# Substitutions in a minibinder against a DUF4878 domain-containing protein

The binder covers a mixed surface on its target, a DUF4878 domain-containing protein. Helices there present methionines and aromatic side chains, neighbouring strands carry acidic and polar groups, and a loop exposes a phenylalanine and a leucine. The binder has 76 residues and meets this surface with helix 3, the loop leading into it, and helix 4.

Target sequence: MTRLRTLAVLATALTTIAAATIARAASTPEDTVRQYLKAMQDQKYDQAYKQISKAMAGGKDAEAWAKEQKYMMQTADVKIFKFDVYPAKVEGETAKVPNILSSQDKFLNQLGADEYELYTLVKENGDWRINQQEQVDKSDQAKWFTKKAS

Starting binder sequence: QSTLPILSTAELEALSTKDLLAYLVAFTAGDRNPFVRRAVARFKDAFRADPGSRRVKDAIVQYTLEAQHKERERRA

The predicted pose of the binder on its target:
Amino acid sequence: MTRLRTLAVLATALTTIAAATIARAASTPEDTVRQYLKAMQDQKYDQAYKQISKAMAGGKDAEAWAKEQKYMMQTADVKIFKFDVYPAKVEGETAKVPNILSSQDKFLNQLGADEYELYTLVKENGDWRINQQEQVDKSDQAKWFTKKAS
Amino acid sequence: QSTLPILSTAELEALSTKDLLAYLVAFTAGDRNPFVRRAVARFKDAFRADPGSRRVKDAIVQYTLEAQHKERERRA
């Protein structure tokens, strides 16, 4: 009786490992950026932290980083209205992900101006993580913002 | 990298807009936070579009004070 239940527990553990392996189907670079921006839009900084590299976090843990993000978002009255993530360009363990962001803050009093962004992602422990963000100059926008093939 | 002296409001306002923006760029150079990168980029674009704008200078002063407050808390 006890040994049969032990075997059932081991079989359950093997099933759990297989399910965990299936659940580890990695997020794409595009989905990593989408999840980050959605979390920031929703002010879920603990979820946003899961999408960034250690370097992007400045070596802060989740609590310290989230406190900083909350402070910055609240003091600048940041509002993210929408984002539109474009196809990544992947080269080995680095990916470039373009995005069009519509947001505003109080400092320049801009109303939903579109910003053309490029995220650089790296792999940490097998997961894509956002490592850098930059603005895309108008001269480079055609390079990155090709619509998906229909 | 953020070893630059923290400046008072009066000291920041005494800078030209060009020098104020250069200070902010240097002060934030190691910060990978996208909101910081977007803000700095917006200020660069605004300065380029109207280098004499008092509104742009005032916005840079206020943003720099917030960036310095964050750094002051880190140093404490």

All structures and outcomes here are model predictions, and none comes from an experiment. Each mutant is made from the best design so far and compared with it.

## 1. R42A

R42A is predicted to render the binder less potent at binding the target. In the starting design, R42 reaches from binder helix 3 to form salt bridges with target D105 and E115 and a hydrogen bond with target S103. Alanine has neither the reach nor the charge for these interactions, and the mutant cannot be placed on the target with confidence. In this design, at least, the arginine appears to help hold the binder in position, and it stays.

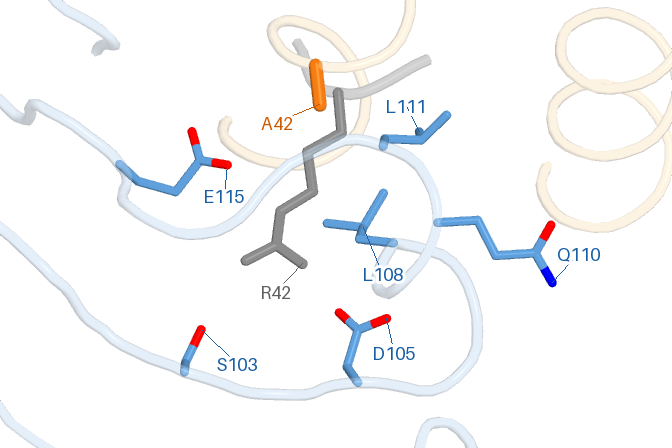
R42A is shown with the old side chain in gray, the new one in orange, and target residues including S103, D105 and E115 in blue. In every panel, a dashed line is a polar contact in that particular model; the text counts only contacts that most of the models share.

## 2. R55H

Relative to the starting design, R55H gives a predicted equivalent binder of the target. On binder helix 4, R55 donates a hydrogen bond to the backbone of target L108, whereas the shorter histidine only grazes target F107 and L108. The hydrogen bond seems to be worth little, as is common when water can take a partner's place. The substitution is not kept.

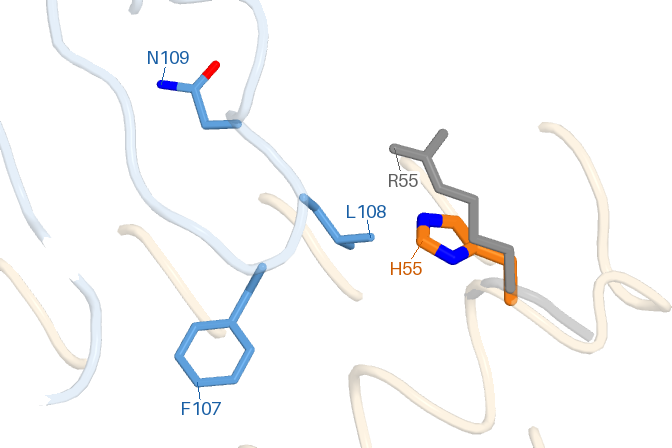
R55H is shown with target F107, L108 and N109.

## 3. R42M

The model suggests that R42M leaves affinity for the target far lower than before. Methionine retains much of the length of binder R42 but cannot replace its salt bridges to target D105 and E115, and no reliable bound arrangement emerges. Length alone apparently does not stand in for arginine in the starting design, which remains the best so far. The contacts do not explain why the loss is larger than with alanine.

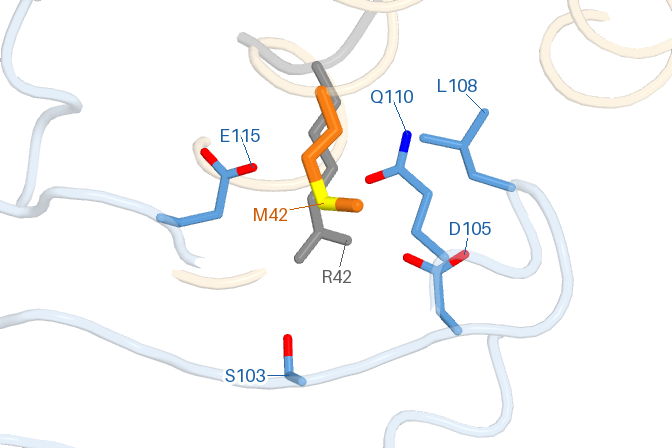
R42M is shown among target S103, D105, L108 and E115.

## 4. R55Q

With R55Q in place, predicted binding stays level. The hydrogen bond from binder R55 to the backbone of target L108 disappears, and the glutamine finds no lasting partner on the target. Like histidine, it suggests that this position contributes little to the interface. The starting design is retained.

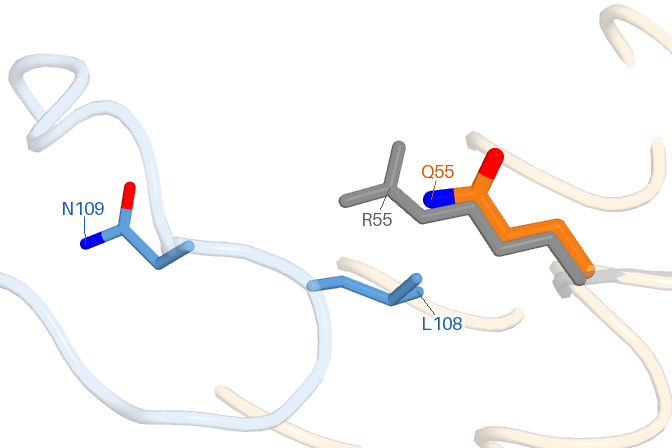
R55Q is shown with target L108 and N109.

## 5. E66I

For the binder in complex with the target, E66I is predicted to be a strongly affinity-enhancing change. On binder helix 4, E66 makes a hydrogen bond to target Y71, while isoleucine instead rests against target T75 and F107. Nearby, binder F35 gains contact with target M72 and A76 and leaves target M40, and binder N33 loses contact with target M72.

A likely reason for the gain is that this largely nonpolar patch suits a hydrocarbon side chain better than a carboxylate, which is costly to strip of water. The resettling of binder F35 may also contribute. E66I is carried forward.

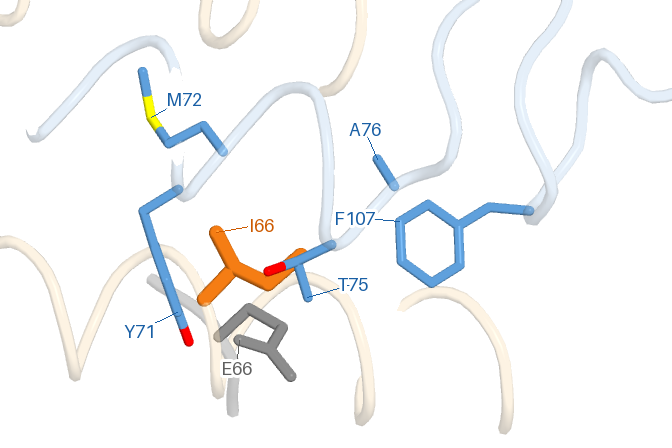
E66I is shown with target Y71, M72, T75, A76 and F107.

## 6. H69V

H69V is predicted to render the binder much less potent at binding the target. Histidine and valine both lie against target Y71 from this site on binder helix 4, so the direct contact does not explain the loss. Elsewhere, binder D31 comes close to the similarly charged target E68, and binder F35 loses target A76. Valine is nonpolar, branched near the backbone and less comfortable in a helix, so it may shift how the binder sits. The binder keeps H69.

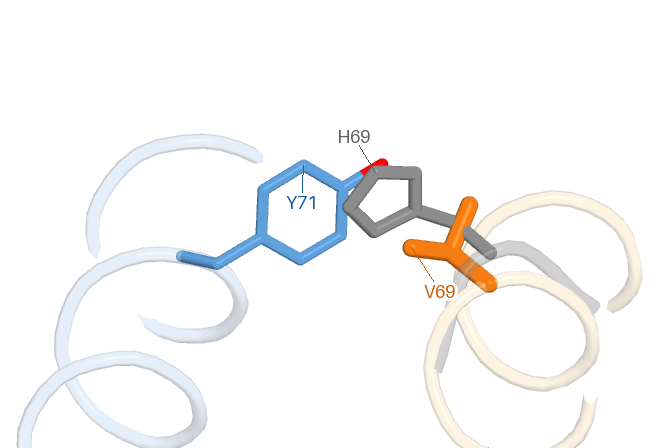
H69V is shown beside target Y71.

## 7. N33D

Relative to the best design so far, N33D yields a better predicted binder of the target. Binder N33 lies in the loop just before helix 3 and, with I66 present, forms a hydrogen bond to target Q69. Aspartate preserves that bond but puts a negative charge near target E68, and binder R32 loses a hydrogen bond to target N131.

These contacts do not account for the improvement. One possibility is that aspartate stabilizes the start of helix 3, since it is well suited to capping the exposed backbone amides of a helix's first turn. N33D+E66I becomes the best design so far.

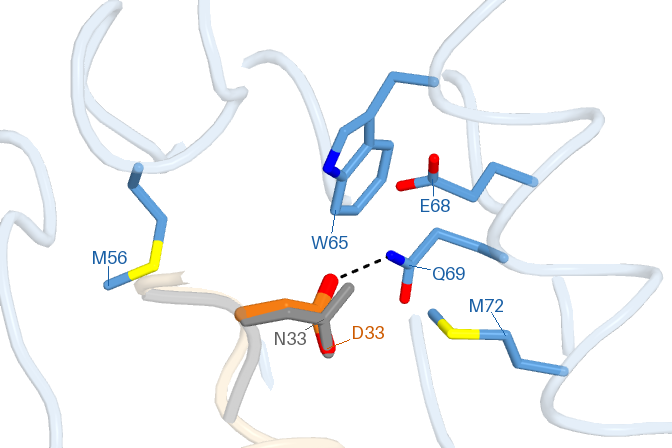
N33D is shown with target W65, E68, Q69 and M72.

## 8. R55L

The model suggests that R55L leaves affinity where it was. In the current design, binder R55 only brushes target F107 and L108, and leucine makes similarly faint contact with L108. Around target F107, binder R42 gains a hydrogen bond to the backbone and binder F43 gains a contact, while binder Q62 loses one. A nonpolar side chain at position 55 seems no more useful than a polar one, and it is not kept.

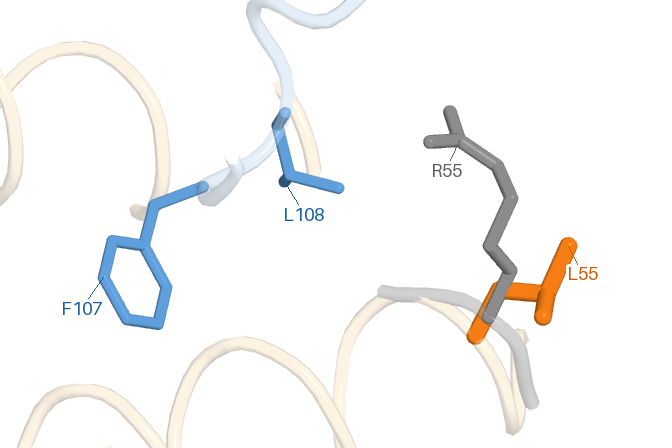
R55L is shown with target F107 and L108.

## 9. D33Y

With D33Y in place, predicted binding falls sharply. The tyrosine leans on target W65 and E68 and forms a hydrogen bond with E68, and binder R32 regains its bond to target N131. However, the bond from binder D33 to target Q69 is gone, as is the salt bridge from binder K70 to target E68.

This loop position appears to favor a small polar residue that can engage target Q69 and perhaps cap helix 3, as asparagine and aspartate both could. The ring's new contacts do not seem to compensate, and D33 stays in the binder.

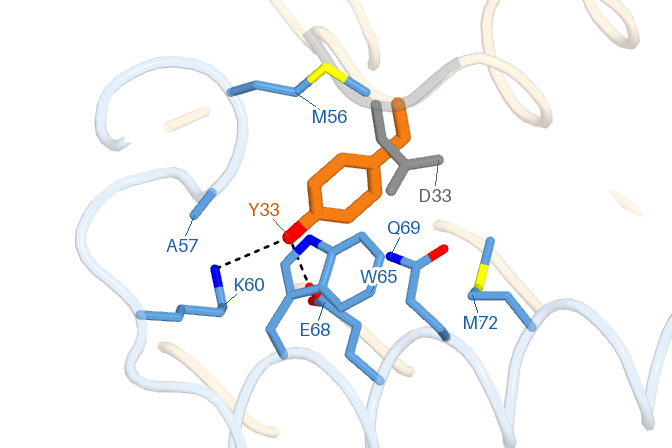
D33Y is shown among target M56, W65, E68 and Q69.

## 10. A59T

In the modelled complex, A59T is an affinity-neutral change. On binder helix 4, A59 sits against target F107 and L108. Threonine keeps only the F107 contact, while binder R42 picks up target L108. The site seems to accommodate a slightly larger side chain by redistributing contacts, with no net benefit, so alanine is retained.

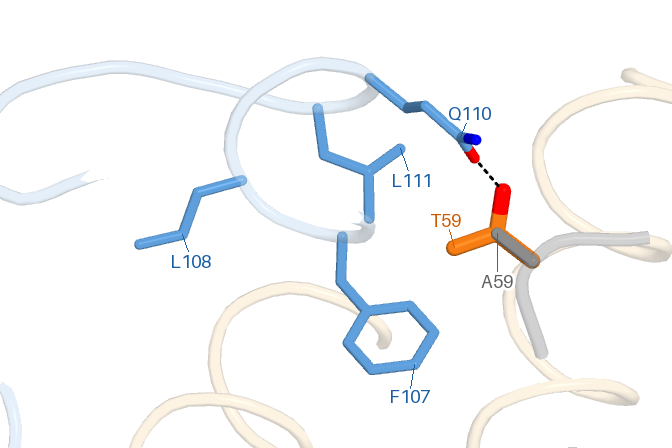
A59T is shown with target F107, L108, Q110 and L111.

## 11. R38Y

R38Y is predicted to render the binder far less potent at binding the target. From binder helix 3, R38 engages the target's strands, lying against L101, forming a salt bridge with E117 and donating a hydrogen bond to Y119. Tyrosine trades all of these for a hydrogen bond to target D105 and contact with target E115. Binder R42 also loses its salt bridge to target D105, and binder F35 loses target M72.

New contacts from binder R32 to target N131 and from binder I66 to target Y71 do not make up the difference. Arginine probably suits this site because it combines a flexible hydrocarbon stem with a positive tip, and it is retained.

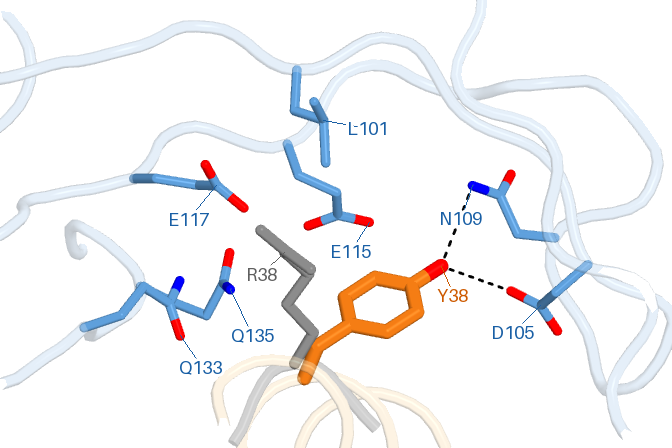
R38Y is shown with target L101, D105, E115 and E117.

## 12. R42A

Relative to the best design so far, now N33D+E66I, R42A gives an equivalent binder in the prediction. Binder R42 gives up its salt bridges to target D105 and E115, its hydrogen bond to target S103 and its contact with target N109. The alanine just skims target L108.

The same substitution lowers predicted binding in the starting design. A reasonable inference is that N33D+E66I holds the binder well enough elsewhere to make these interactions dispensable. With nothing gained, R42 stays.

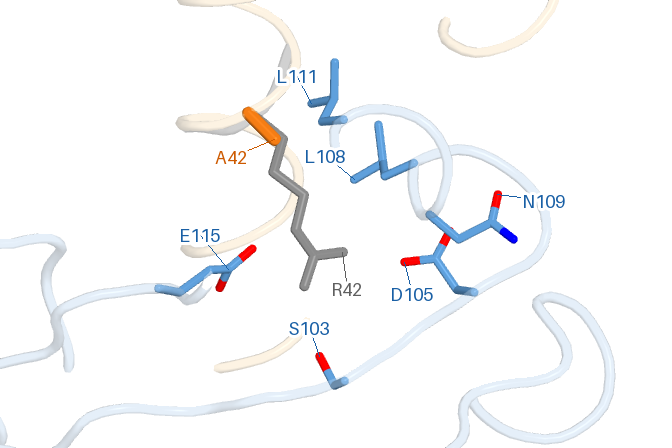
R42A is shown with target S103, D105, L108, N109 and E115.

## 13. H69D

The model suggests that H69D leaves affinity essentially unchanged. Like binder H69, the aspartate lies against target Y71, and it adds a hydrogen bond to that residue. Set beside the large loss with valine, this suggests that the position accepts polar side chains that do not branch next to the backbone, with no special need for a ring. H69D is not carried forward.

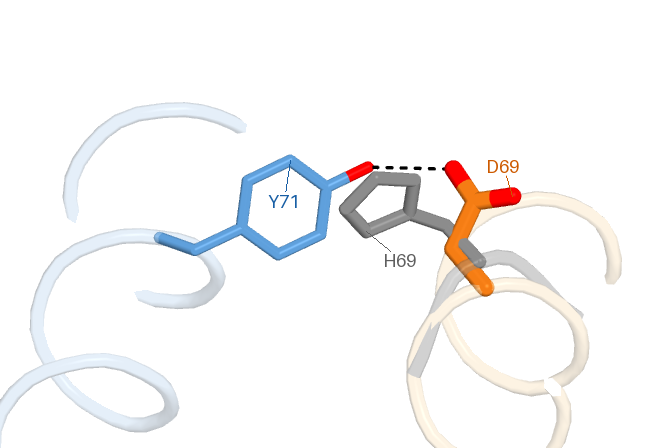
H69D is shown beside target Y71.

## 14. A46F

With A46F in place, computed binding holds steady. On binder helix 3, A46 scarcely reaches target L108, whereas phenylalanine settles against target L108 and Q110. Binder R32 also recovers its hydrogen bond to target N131. The added contact brings no clear benefit, perhaps because the ring stays partly exposed, and the binder keeps A46.

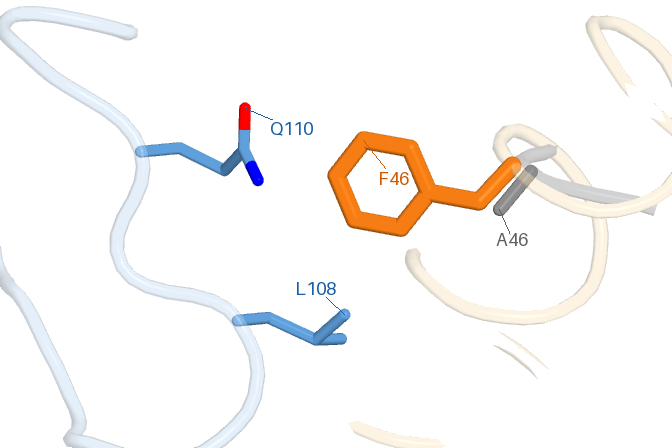
A46F is shown with target L108 and Q110.

## 15. F43A

For the binder in complex with the target, F43A is a predicted affinity-enhancing change. On binder helix 3, F43 rests on target L108, which the alanine hardly reaches. Other residues fill in: binder R42 and A46 now contact target L108, and binder Y63 gains a hydrogen bond to target D105, although binder I66 loses target F107.

Removing the bulky ring plausibly lets this target loop sit more snugly against both binder helices. F43A is carried forward alongside N33D and E66I.

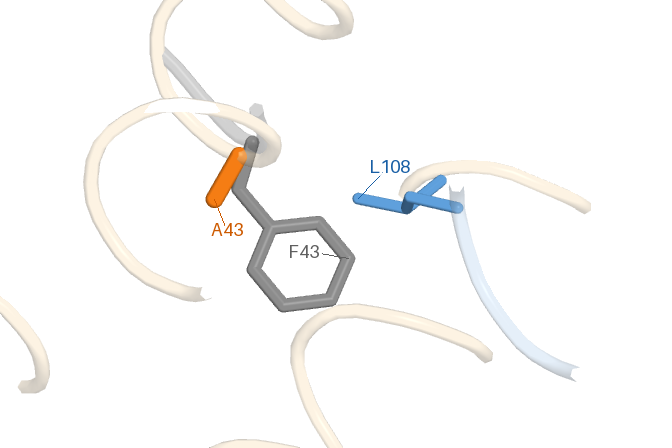
F43A is shown beside target L108.

## 16. R37H

R37H is predicted to render the binder neither more nor less potent. On binder helix 3, R37 has only glancing contact with target Q133. Histidine lies against that glutamine and forms hydrogen bonds with its side chain and backbone, while binder R32 regains its bond to target N131. These polar contacts may do little more than replace bonds to water, and the substitution is not kept.

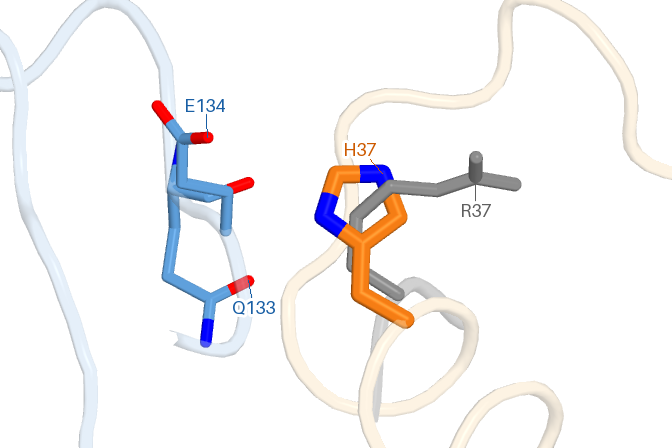
R37H is shown with target Q133 and E134.

## 17. R42E

Relative to the best design so far, R42E is expected to give an equivalent binder of the target. The salt bridges from binder R42 to target D105 and E115 give way to a negative charge close to those same acids, while contact with target L108 and N109 persists. The contacts do not explain why this reversal is tolerated, though solvent may screen the charges. The result agrees with the alanine in mutant 12: the improved designs seem to depend little on this position. R42E is not kept.

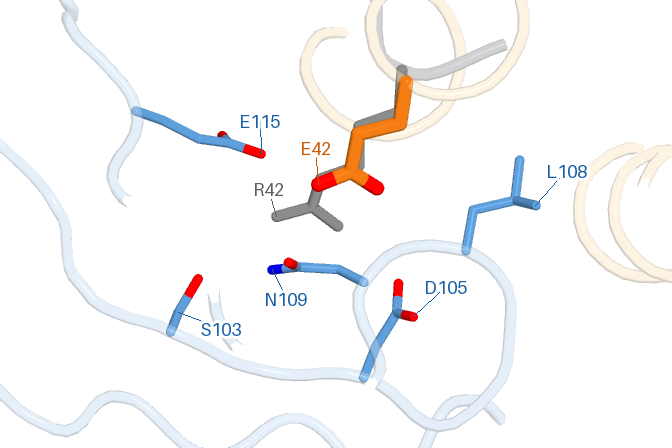
R42E is shown with target D105, L108, N109 and E115.

## The best design and what the target favors

The best design overall is N33D+F43A+E66I. It is predicted to bind far better than the starting design, and its interface is modelled with confidence.

Final binder sequence: QSTLPILSTAELEALSTKDLLAYLVAFTAGDRDPFVRRAVARAKDAFRADPGSRRVKDAIVQYTLIAQHKERERRA

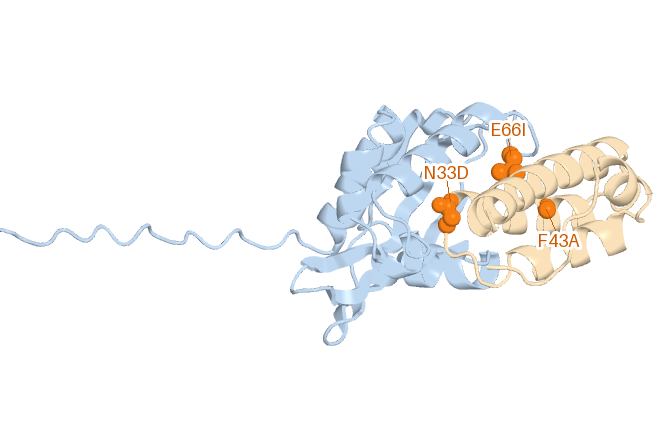
The final complex is shown with the target in pale blue, the binder in pale orange and the side chains of N33D+F43A+E66I as orange spheres.

The predictions favor a nonpolar centre against the target's helical face. Binder I66 meets target Y71, M72 and T75 and does much better than glutamate. Binder F35 lies on target M72, M73, A76 and V78, and binder Y63 on target D105, F107 and L108, although neither is tested by substitution. Around this centre, the predictions favor arginine at binder position 38 to pair with target E117, aspartate at binder position 33 next to target Q69, and a polar residue such as histidine or aspartate at binder position 69. At binder position 43, a small side chain appears to leave room for target L108.

The binder substitutions to avoid, by these predictions, are tyrosine at 33 or 38 and valine at 69. Arginine is the safest choice at 42, since the starting design depends on it even though the improved designs tolerate its loss. The substitutions tried at binder positions 37, 46, 55 and 59 leave predicted binding about the same, even where they add contacts.